User: The target is a ribbon-helix-helix domain-containing protein from Azospirillum.

Target sequence: MKRRSLMINGRRVTLRMEKEIWQAVDDVARRRCMTVSDLVSEADRSRGNDSLTAAVRVGVVDYYRRLVDNLDRYGMTRAVLSKPFECRKTVSTEHTTLQ

Starting minibinder: MSLEHFMAKRLLANVLLYRREAAKALKPYGKGASRADKRRARRLIRQAKRLRRKIKKVGKKPRIPIDDLFALSDEVGPFMDEAEAIVFKLQAAA

Reply: Every structure and every verdict on binding here comes from computation, not from experiment.

User: What happens with R10->L, A13->I, L17->R and S73->L in the binder?

Reply: This variant comes out far behind the start in the prediction, with no reliable placement on the target. In the start, binder R10 rests against target Y74 and G75, L17 meets target L81, and S73 hydrogen-bonds to target N70, while A13 has no stable contact. Leucine cannot make that serine's side-chain bond, but no single substitution can be blamed.

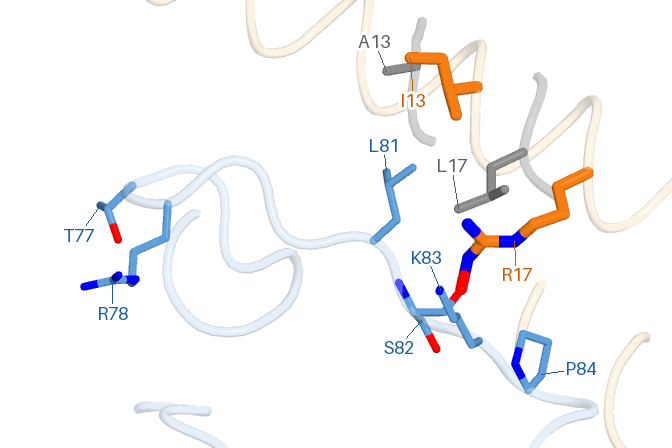
L17->R and A13->I near target R78, L81 and P84, with old side chains gray, new ones orange and target residues blue. Throughout, dashed lines are the polar contacts of just the one model drawn; the description keeps to bonds found in a majority of the models.

User: What about L11->V, M80->F, E84->S and V87->I?

Reply: It is expected to be a much weaker binder. Binder positions 11 and 80 still meet target Y74, but 84 and 87, in helix 3, largely let go of target F85. Binder R10 and G77 also lose contacts with that tyrosine, suggesting a poorer fit around its ring.

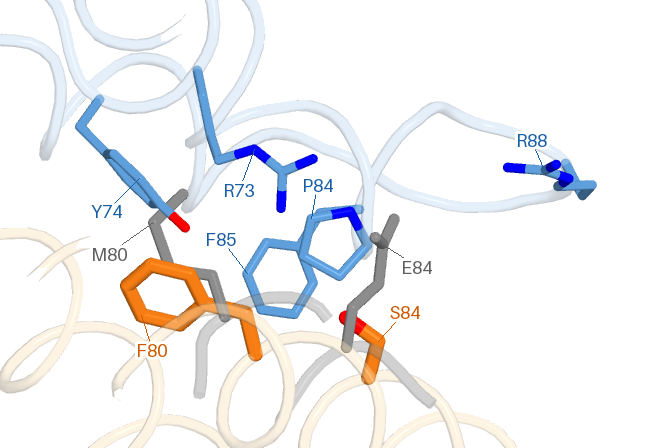
E84->S and M80->F with target Y74, P84 and F85.

User: And L69->K alone?

Reply: The prediction puts it far behind, and no dependable complex emerges. Binder L69, in helix 3, has no lasting target contact, so the contacts don't explain this. A positive charge may be unwelcome near this arginine-rich surface, or may disturb the binder's own packing.

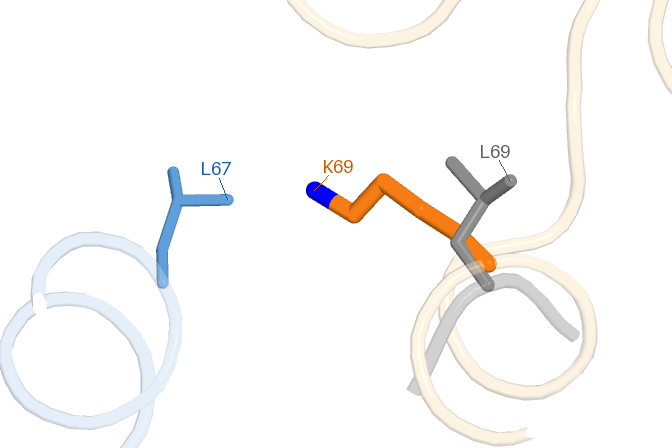
L69->K beside target L67.

User: How do M7->S, L17->I, R63->Y and E84->K fare?

Reply: A much weaker binder is expected. Binder M7, in helix 1, lies against target L67 and N70, whereas the short serine only grazes the surface. Binder I17 loses target L81, and K84 hardly reaches target F85. In the binder's loop, Y63 gives up the arginine's hydrogen bond to the target R30 backbone. Any of these losses could contribute.

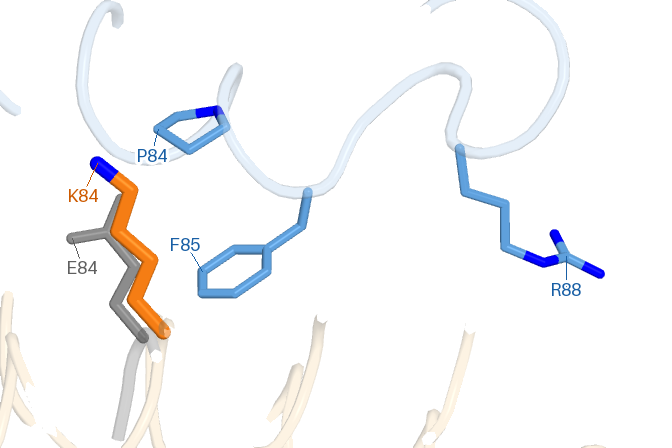
E84->K near target P84, F85 and R88.

User: What do P65->N, G77->N, M80->K and F88->A do?

Reply: This variant comes out about level, so the start remains the best design so far. Binder N65 adds a hydrogen bond to the target R32 backbone, and N77 bonds to target R73 and Y74. However, binder K80 puts a positive charge near that arginine, and A88 gives up the phenylalanine's contacts with target P84, F85 and R88. Gains and losses may cancel.

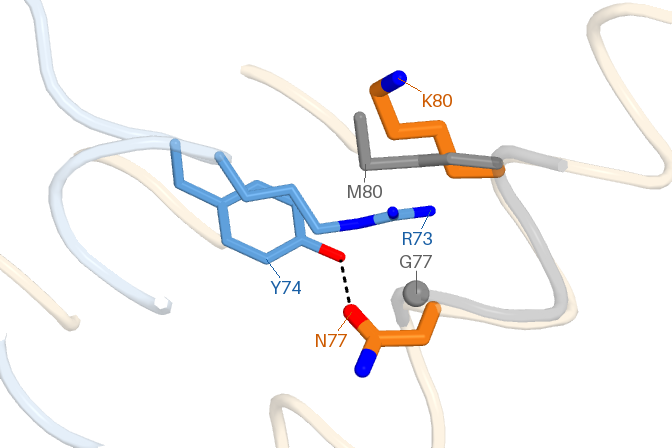
G77->N and M80->K beside target R73 and Y74.

User: Next, M7->T, R20->E, E21->M and M80->Q?

Reply: It falls far behind in the prediction, and the binder shifts position. Binder R20->E removes a like-charge pairing with target R78 but gains no salt bridge. Binder M21 loses the glutamate's contact with target F85. The polar T7 and Q80 only brush the target, plausibly loosening the hold that both methionines had around target L67 and Y74.

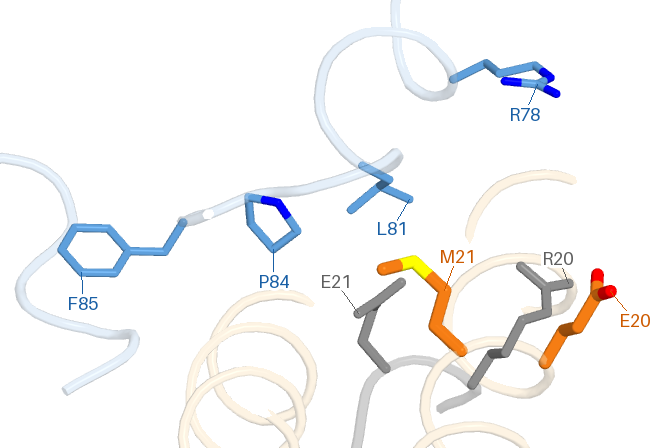
E21->M and R20->E near target R78, P84 and F85.

User: What about E4->N, A13->R, Y18->M and P65->V?

Reply: This is expected to bind much more weakly, and it sits differently on the target. Neutral N4 loses the binder's salt bridge to target R31, and M18 loses the tyrosine's contact with target F85. Binder V65 still meets target C33, and R13 finds no partner. Backbone hydrogen bonds to target R30 and R31 also vanish, so both ends of the interface seem to loosen.

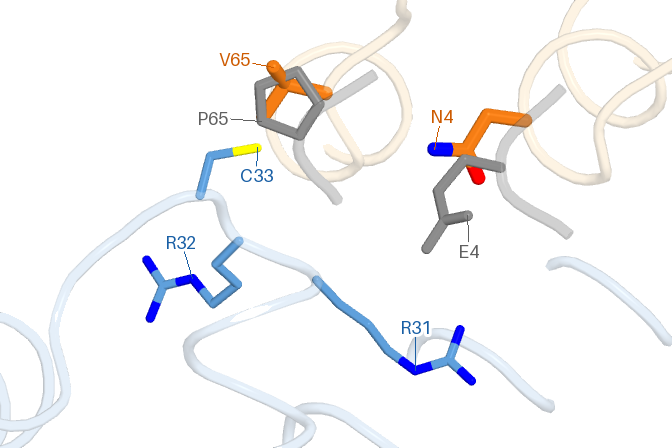
P65->V and E4->N with target R31, R32 and C33.

User: And F6->I, L11->Y, F70->H and E84->Q?

Reply: The variant lands far behind in the prediction, without a trustworthy binding arrangement. Binder F70, in helix 3, nestles among target Y63, R66, L67 and N70, where a smaller, more polar histidine may fit poorly. The other substitutions alter residues near target L71, Y74 and F85, so the cause stays open.

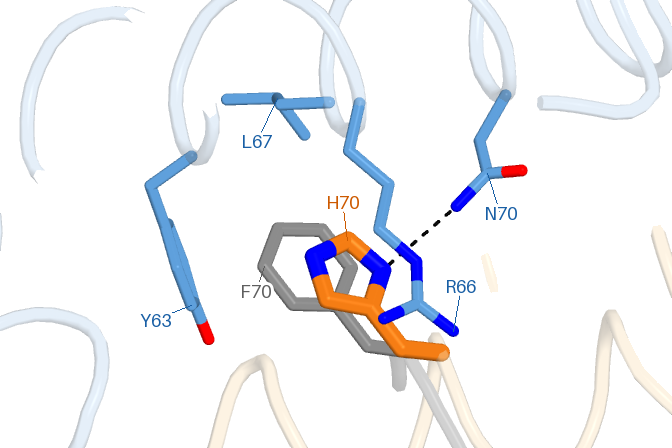
F70->H among target Y63, R66, L67 and N70.

User: What does M80->F do by itself?

Reply: It is expected to be a much weaker binder. The phenylalanine meets target Y74 as the methionine does, and binder M7 gains target L71. Yet binder R10 and V76 lose the tyrosine, and L3 loses target L67. The rigid ring probably crowds its neighbours, which may also account for the earlier variant containing it.

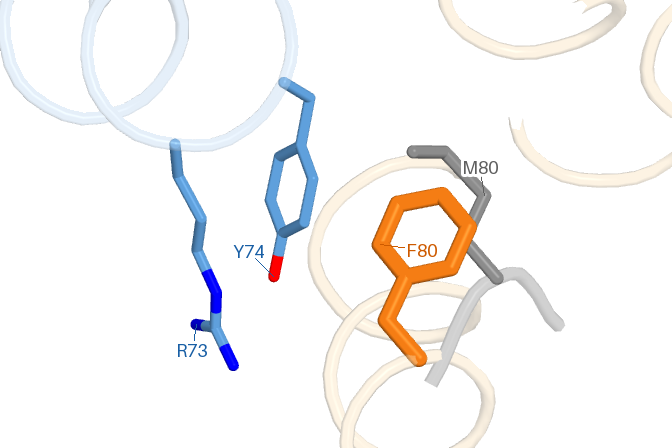
M80->F beside target R73 and Y74.

User: How about L69->F?

Reply: Predicted binding is essentially unchanged, and the substitution is not kept. Binder F69 reaches target N70, while M7 trades target L67 for L71 and E84 loses target F85. Set beside the lysine result, this suggests that position 69 prefers a hydrophobic side chain.

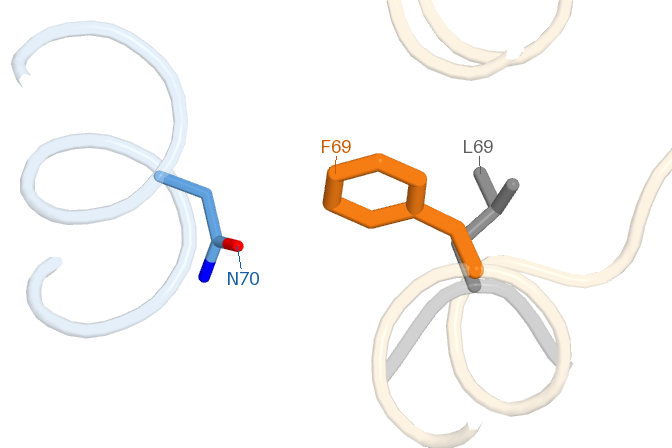
L69->F next to target N70.

User: What of L3->E, R63->P, F70->E and D81->E?

Reply: It comes out far behind in the prediction, with no credible docked structure. Binder L3 normally covers target L67 and L71, and F70 also meets that L67, so glutamates would put charges against a greasy patch. The other substitutions affect the binder's hydrogen bond to target R30 and salt bridge to target R73, and their shares can't be separated.

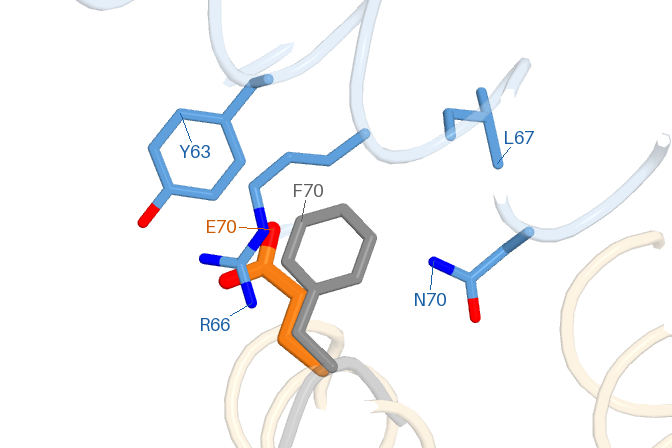
F70->E, overlaid on the earlier design's pose, with target Y63, R66, L67 and N70.

User: And L17->I, R63->I, I66->G and G77->E?

Reply: This variant comes out ahead in the prediction and becomes the best design so far, carrying all four substitutions forward. Binder E77 adds a side chain that lies along target R73 and forms a salt bridge with it. Binder G66 sheds the isoleucine's side-chain contacts but keeps the backbone hydrogen bond to target R31. Binder I17 loses target L81, and I63 loses the bond to target R30. Filling position 77 is a plausible source of the gain, though it isn't isolated here.

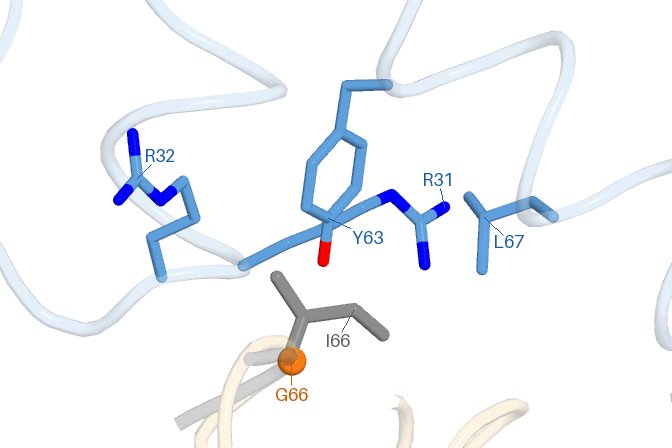
I66->G near target R31, R32 and Y63.

User: On that design, what does R10->Q do?

Reply: It is about even in the prediction and is not adopted. Binder R10 here hydrogen-bonds to the backbone of target Y74 and G75, while glutamine simply rests against that glycine. Those bonds apparently add little.

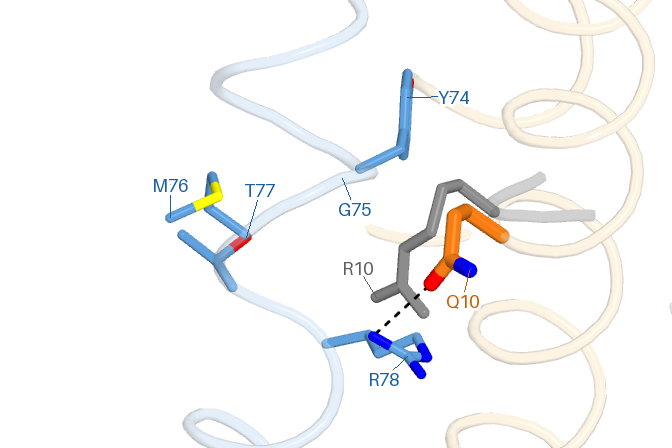
R10->Q beside target Y74, G75 and T77.

User: What about L3->S, R10->L, E21->D and Q91->K?

Reply: Expect a much weaker binder, displaced on the target. Binder S3 abandons target L67 and L71, and L10 stays against target Y74 and G75 without the hydrogen bonds. Binder positions 21 and 91 make no stable contact before or after. Since glutamine at 10 is tolerated, losing L3 is the likelier cause, although that is an inference.

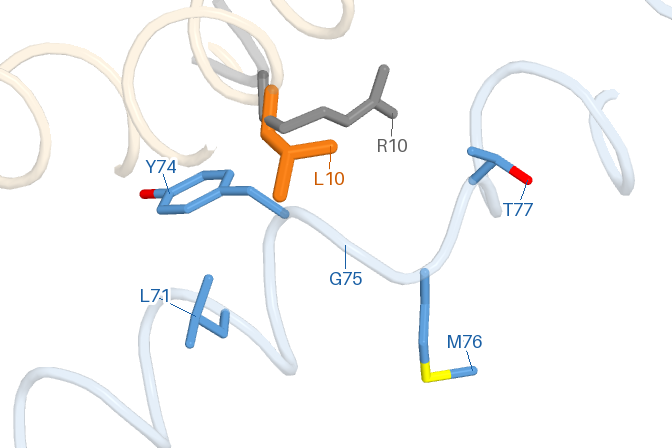
R10->L near target L71, Y74 and G75.

User: How do M7->Y, N14->H, I17->K and F70->A fare?

Reply: The prediction leaves this variant far behind and cannot settle on a placement. Binder M7 fits among target N70, L71 and Y74, where tyrosine may be too bulky. Alanine at binder position 70 would leave a gap against target Y63, R66 and L67. Binder N14 and I17 contribute little contact beforehand, but their substitutions can't be cleared.

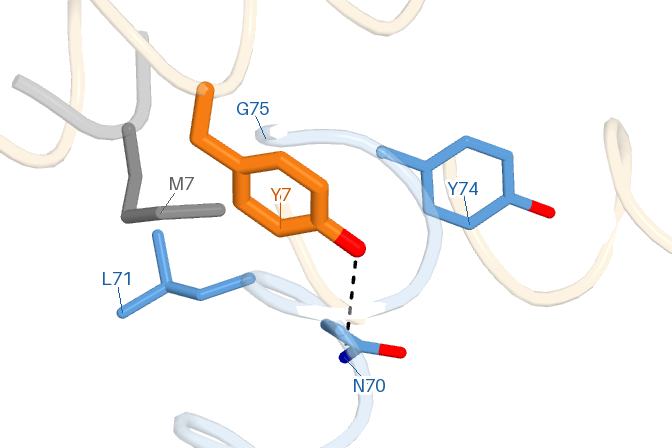
M7->Y among target N70, L71 and Y74.

User: And E77->L?

Reply: It is expected to be a stronger binder and is carried forward. Leucine gives up the salt bridge to target R73 and the backbone bond to target Y74, and instead lies against both residues. Binder V76 and M80 lose that tyrosine, while M7 regains target L67 and I17 reaches target A79. Covering the arginine's hydrocarbon stem and the aromatic ring seems worth more here than pairing charges.

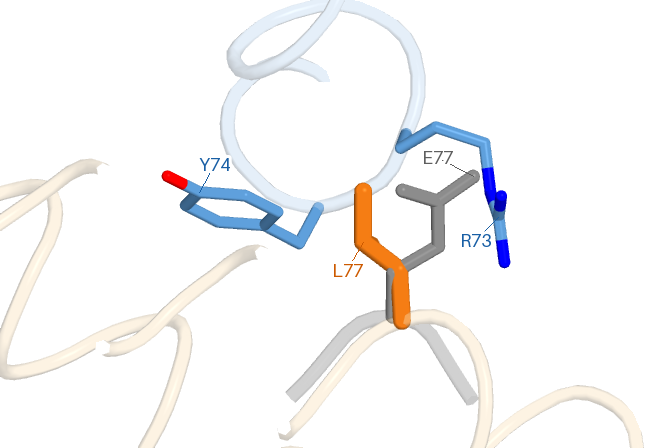
E77->L beside target R73 and Y74.

User: Which design is best overall, and what does this target want?

Reply: The E77->L variant leads, ahead of the start and with a confidently predicted interface. It differs from the start by L17->I, R63->I, I66->G and G77->L.

Final sequence: MSLEHFMAKRLLANVLIYRREAAKALKPYGKGASRADKRRARRLIRQAKRLRRKIKKVGKKPIIPGDDLFALSDEVLPFMDEAEAIVFKLQAAA

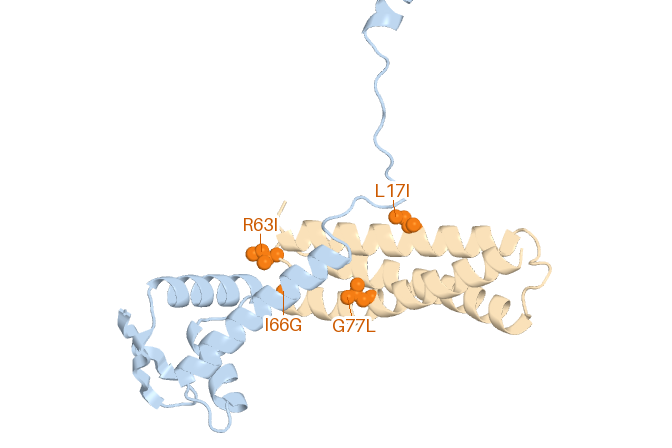
The whole final complex, with the target pale blue, the binder pale orange and side chains that differ from the start as orange spheres.

The predictions favor hydrophobic cover for target Y63, L67, L71 and Y74, supplied by binder L3, M7, L11, F70 and L77. Leucine at 77 has the most direct support, since the other positions change only in combinations.

Around that core, the favored design pairs binder E4, D67, D74 and D81 with target R31, R32, R66 and R73, respectively. Binder S73 hydrogen-bonds to target N70, and position 66 holds target R31 through its backbone, for which glycine suffices. Binder position 10 accepts arginine or glutamine, and 69 accepts leucine or phenylalanine.

The predictions disfavor lysine at 69 and phenylalanine at 80, each costly on its own. Less certainly, they argue against small or polar replacements for binder L3, M7 and F70.